Engineer: The target is the ferredoxin subunit of a 3-phenylpropionate/trans-cinnamate dioxygenase from Microbacteriaceae. Its sequence is: MSRMKALDLSDLVQDQATRVVLDDVPMAVVLDSEGNVHAIGDTCTHGEISLSEGFVDGDTLECWAHGSAFSLCTGKPLNLPAYEPVPVYVVEIEDGVVYIDPHVTKEIAV

The starting design is a 66-residue minibinder: NIEVMLFLGTLERQLKGKSADAFRALFEMLRRRFLEVYRDDPDIDEMERAIDAHYERLWYENIILN

Structure prediction before any mutation:
Amino acid sequence: MSRMKALDLSDLVQDQATRVVLDDVPMAVVLDSEGNVHAIGDTCTHGEISLSEGFVDGDTLECWAHGSAFSLCTGKPLNLPAYEPVPVYVVEIEDGVVYIDPHVTKEIAV
Amino acid sequence: NIEVMLFLGTLERQLKGKSADAFRALFEMLRRRFLEVYRDDPDIDEMERAIDAHYERLWYENIILN
């Protein structure tokens, strides 16, 4: 599969998540305070809650319903009640455009 | 009920330090979302009362006393 245009970089608001759906794969796309762009799966693994509706703090995204925060870098939950990670997508930025292949996730070591 | 207890913790963390306007706006948004998610829960009325009581305590502690 090849990468798809997700959105323009200028569409992102720093320290906020934006929901993007590519090839029926929902994602939370985040521009963090350091200028890095992350893309993780949009569904909290504790429940069917959209992570893009949550709260960005540094390199984490906290679910609004039950307070599990996920690392934007690894997809791993930092605290209960979630205990399963969300997928982390490879992000490429060219000429102010954010590209993601929704079928390519980062491999996270144990 | 553990679901509402976890949500009340989230409210406390996320409402802290907000201006009065931001505090109220964020609470109303999160309250609406929670009640929609749990609308079919048999404890929904008790959850709603717990949420509103907790908000009144947080408002007093964070807005009135500051």

Where does it sit on the target?

Analyst: All structures and binding effects here are computed predictions, not measurements. Two binder helices cover a patch formed by the target's Phe55, on a strand, and Trp64, Ala65 and His66, in a loop. The site also includes the target's nonpolar Ile49 and Pro81 and its acidic Glu53, Asp57 and Glu62.

Engineer: What happens with L6I in the binder's first helix and R33E in its second?

Analyst: The pair is predicted to be very damaging. In the starting design, binder Leu6 rests against target His66 and Pro81, while binder Arg33 lies on target Trp64 and holds Glu53 through a salt bridge and a hydrogen bond to its backbone. The mutant cannot be placed reliably. Repulsion between the new glutamate and Glu53 is a plausible cause, but neither swap is isolated.

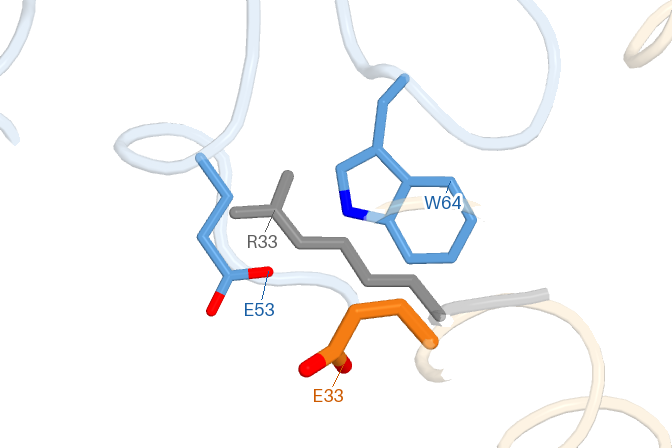
R33E beside target Glu53 and Trp64, with the old side chain gray, the new one orange and target residues blue. These views use one predicted model apiece and draw its polar contacts as dashes; the description keeps to bonds found in a majority of the models.

Engineer: What about Q14R, in the first helix?

Analyst: That is expected to help, and the mutant becomes the current lead. Binder Gln14 touches target Phe55 and hydrogen-bonds to Glu62. Arginine keeps the Phe55 contact and forms salt bridges with both Asp57 and Glu62. Its long, positively charged side chain seems well suited to an aromatic ring with two acids nearby.

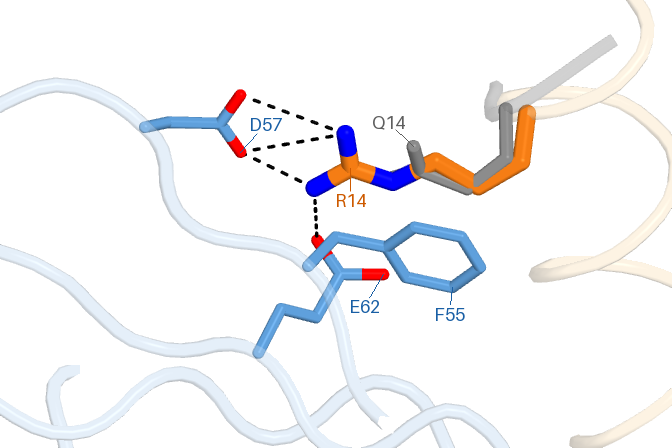
Q14R with target Phe55, Asp57 and Glu62.

Engineer: On that background, how do F7W and F34L fare together?

Analyst: They give a far poorer predicted binder, with no dependable placement. Binder Phe7, in the first helix, lies against target Trp64 and Ala65, and binder Phe34, in the second, also meets Trp64. Enlarging one ring while removing the other may spoil the fit around that tryptophan, though the two effects cannot be separated.

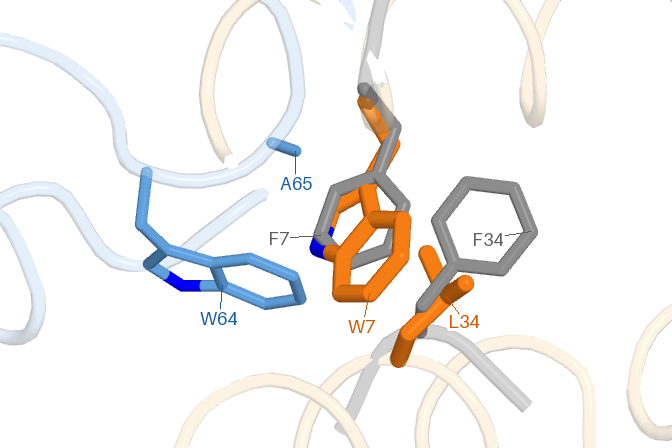
F7W and F34L near target Trp64 and Ala65.

Engineer: And F7S alone?

Analyst: It is expected to hurt badly. Besides its packing, binder Phe7 shares a backbone-to-backbone hydrogen bond with target Ala65 in the current lead. With serine, no convincing complex emerges. Serine could in principle make the same backbone bond, so the loss of the large nonpolar ring is the likelier explanation.

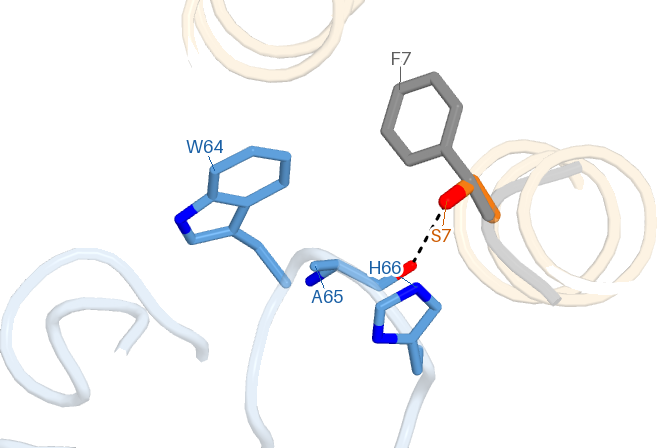
F7S alongside target Trp64, Ala65 and His66.

Engineer: What does L26M do in the second helix?

Analyst: It is predicted to be tolerated, with no real gain, so the current lead keeps Leu26. Both leucine and methionine lean on target Phe55. A flexible nonpolar chain of similar size apparently does the same job.

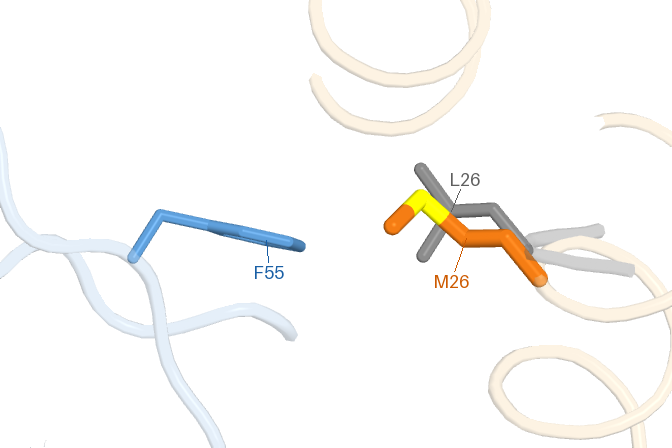
L26M next to target Phe55.

Engineer: How about F34W?

Analyst: This swap is predicted to be advantageous and joins Q14R in the current lead. Binder Phe34 reaches only target Trp64, whereas tryptophan extends to Ala65 and His66 as well. The larger double ring probably helps by covering more of the target loop while preserving the original aromatic contact.

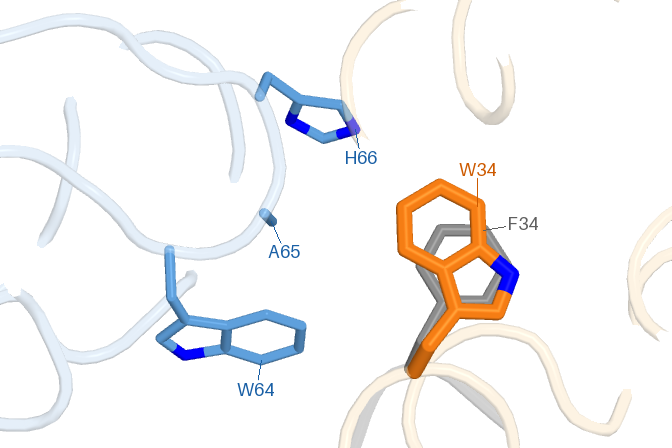
F34W with target Trp64, Ala65 and His66.

Engineer: What comes of I2Q with T10V, both in the first helix?

Analyst: The mutant is a better predicted binder, and both swaps are carried forward. Binder position 2 has no consistent target contact before or after. Binder Thr10 touches target Trp64, and valine adds His66. Valine resembles threonine with a methyl in place of the hydroxyl, which may suit these aromatic neighbors. That makes T10V the more obvious contributor, but neither swap appears alone.

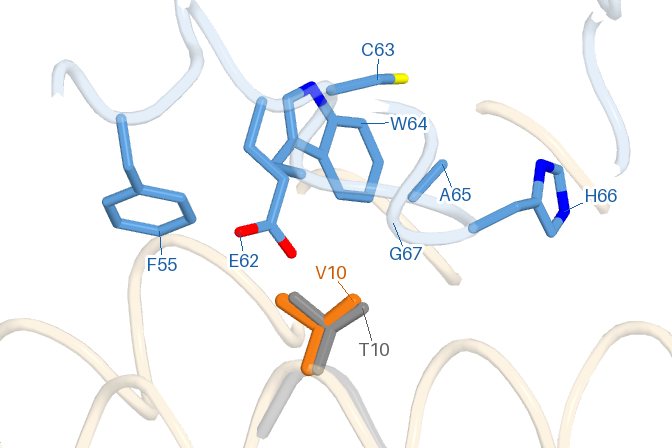
T10V amid target residues including Phe55, Trp64, His66 and Gly67.

Engineer: What is the prediction for R14S?

Analyst: It is expected to hurt a great deal. Binder Ser14 still touches target Phe55, but the salt bridges to Asp57 and Glu62 disappear. Binder Leu26 also loses its contact with Phe55, suggesting that the arginine both pairs with the acids and helps seat the neighboring helix.

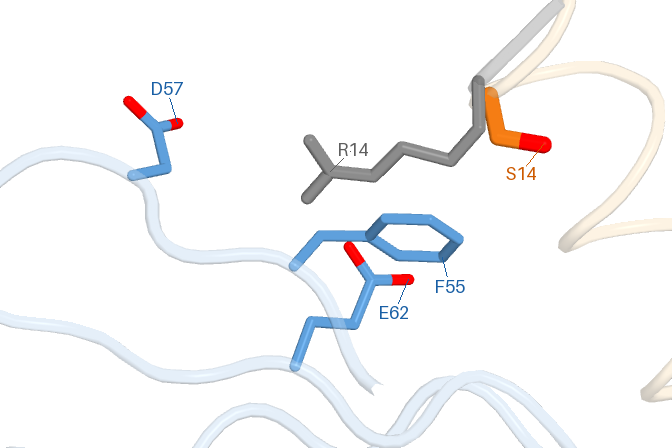
R14S near target Phe55, Asp57 and Glu62.

Engineer: And E3D, near the start of the first helix?

Analyst: That is predicted to be tolerated, leaving matters about level, and Glu3 stays. Binder Glu3 touches target His66 and hydrogen-bonds to it. The shorter aspartate keeps the contact without the bond, so that bond probably contributes little.

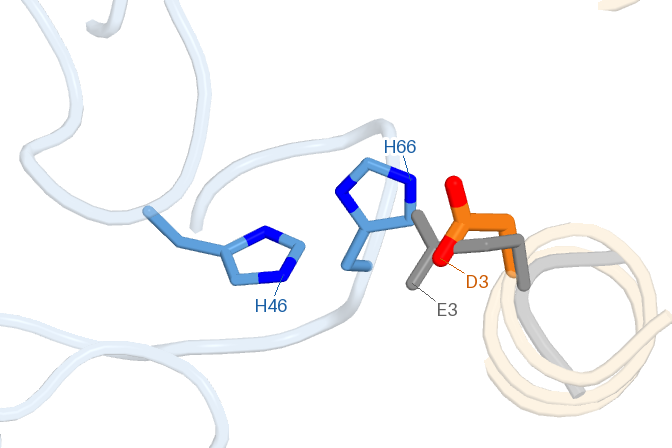
E3D with target His46 and His66.

Engineer: How does R33L combined with W34V turn out?

Analyst: It is a much poorer predicted binder, and its position on the target is uncertain. Leucine cannot reproduce the polar bonds from binder Arg33 to target Glu53, and valine has far less surface than binder Trp34 to lay across target Trp64, Ala65 and His66. Either loss, or both, could be responsible.

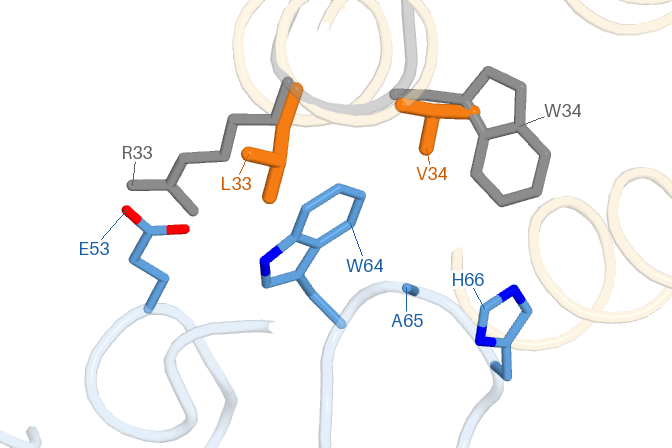
R33L and W34V, laid onto the earlier design's pose, with target Glu53, Trp64, Ala65 and His66.

Engineer: What about L30P, in the second helix?

Analyst: Proline there is predicted to be severely damaging. Binder Leu30 spans target Phe55 and Trp64, while proline only grazes Trp64. Elsewhere, binder Leu6 leaves target Pro81, binder Leu26 leaves Phe55, and binder Arg33 loses its bond to the backbone of target Glu53, although binder Met29 now touches Glu53. Proline lacks the backbone hydrogen a helix relies on, so distortion could explain such widespread changes.

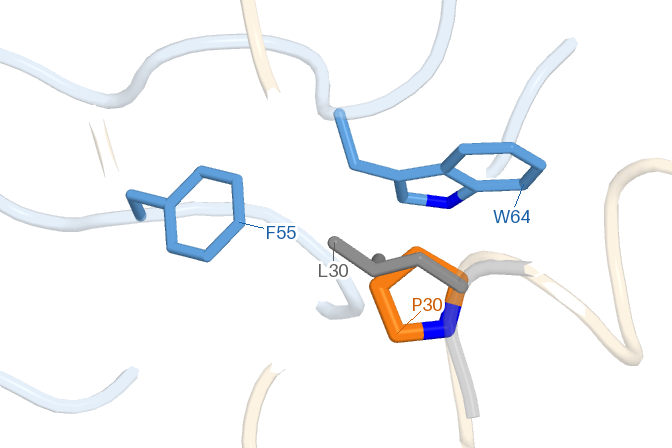
L30P beside target Phe55 and Trp64.

Engineer: How does L26F compare with the current lead?

Analyst: It is a poorer predicted binder. Binder position 26 meets target Phe55 with either side chain, so the contacts do not explain the drop. Since methionine is tolerated, the bulkier, more rigid ring may simply fit less comfortably.

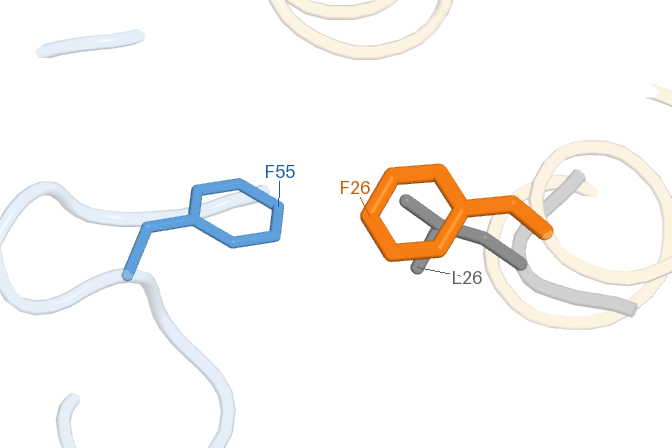
L26F next to target Phe55.

Engineer: And L6M?

Analyst: It is expected neither to help nor to hurt, and the current lead retains Leu6. Methionine meets the same target residues as leucine, His66 and Pro81, so either medium-sized nonpolar chain seems adequate there.

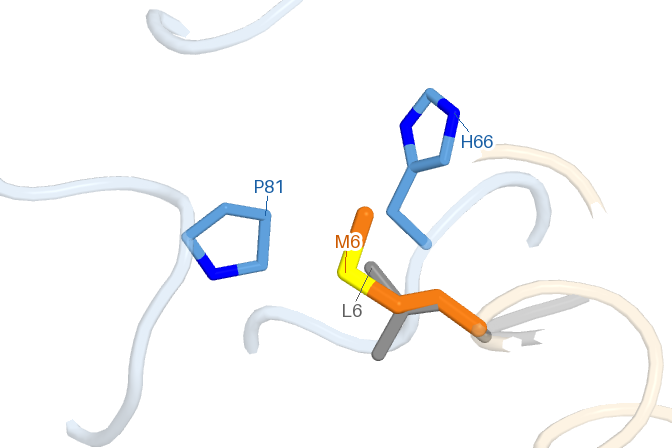
L6M with target His66 and Pro81.

Engineer: What follows from R13K together with R33E?

Analyst: The combination is predicted to be highly damaging, leaving no trustworthy bound arrangement. In the current lead, binder Arg13 in the first helix forms a salt bridge with target Glu62, and binder Arg33 forms one with target Glu53. Lysine preserves the charge while glutamate reverses it. Both mutants containing R33E fare very poorly, which casts suspicion on it, but each carries a second swap.

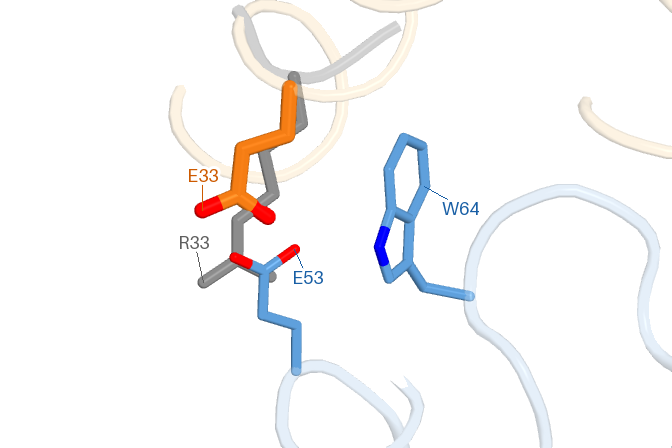
R33E, laid onto the earlier design's pose, with target Glu53 and Trp64.

Engineer: What does L30I do?

Analyst: It is expected to hurt sharply. Binder Ile30 keeps leucine's contact with target Trp64 but loses Phe55. Isoleucine is the same size but branches closer to the backbone. Taken with the proline result, this suggests that the position needs a shape that reaches both rings and sits well in a helix.

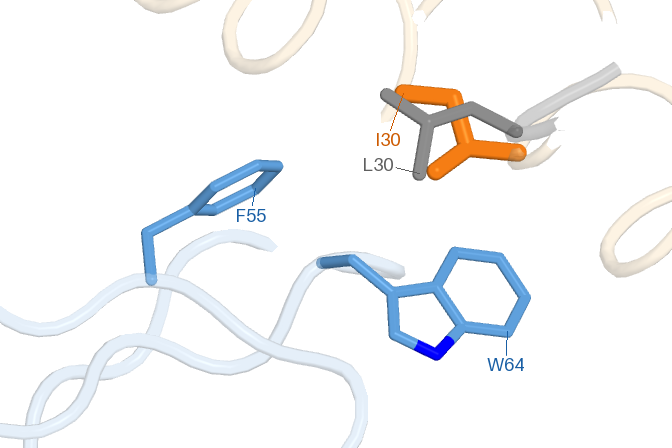
L30I beside target Phe55 and Trp64.

Engineer: How about F7M?

Analyst: Methionine makes a poorer predicted binder. Where binder Phe7 rests on target Trp64 and Ala65, methionine only brushes Ala65 and His66. Binder Glu3 loses its hold on His66 and binder Val10 parts from Trp64, though binder Trp34 gains a hydrogen bond to the Ala65 backbone. The phenyl ring may help keep the first helix settled against the loop.

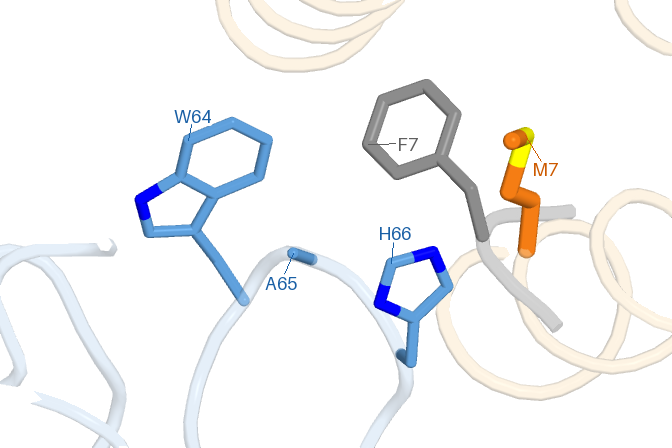
F7M alongside target Trp64, Ala65 and His66.

Engineer: And E3D paired with R14E?

Analyst: That pair is predicted to be damaging. Binder Asp3 again touches target His66 without the hydrogen bond. Binder Glu14 still meets target Phe55, but forfeits both salt bridges and puts a negative charge near target Glu62. Because E3D alone is tolerated, R14E is the likely cause. The contacts do not clearly explain why the drop is smaller than with uncharged serine.

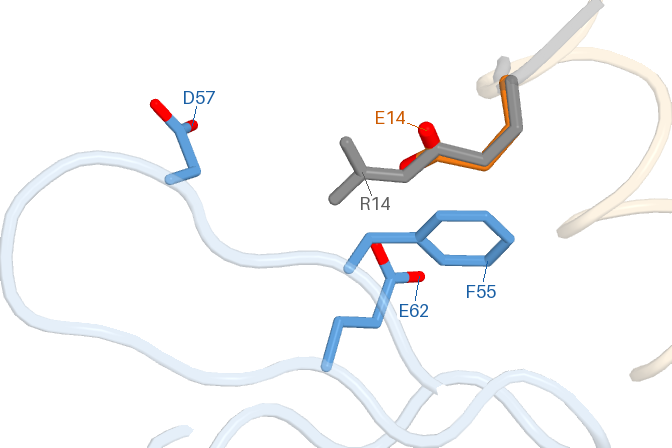
R14E near target Phe55, Asp57 and Glu62.

Engineer: Which design comes out best overall?

Analyst: The one carrying I2Q, T10V, Q14R and F34W. It is a far better predicted binder than the starting design, and its interface is modelled with confidence. Its sequence is: NQEVMLFLGVLERRLKGKSADAFRALFEMLRRRWLEVYRDDPDIDEMERAIDAHYERLWYENIILN

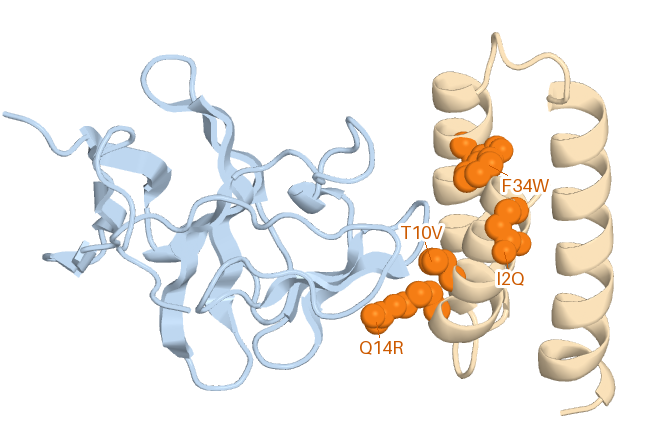
The whole final complex, with the target pale blue, the binder pale orange and side chains that differ from the start as orange spheres.

Engineer: So what does this target want from a binder?

Analyst: The predictions favor closely fitted nonpolar side chains over target Phe55 and the loop from Trp64 to His66. On the binder, that means phenylalanine at 7, leucine at 30, tryptophan at 34 and probably valine at 10. They also favor positive charge facing the target's acids, most clearly binder Arg14 against Asp57 and Glu62. Binder Arg33 and Arg13 fit that pattern, though neither is changed alone.

There is more freedom at binder positions 6 and 26, which accept leucine or methionine, and at 3, which accepts either acid. The predictions argue against serine or methionine at 7, serine or glutamate at 14, phenylalanine at 26, proline or isoleucine at 30, and probably an acid at 33. Around the target's aromatic rings, being nonpolar appears insufficient unless the shape also fits.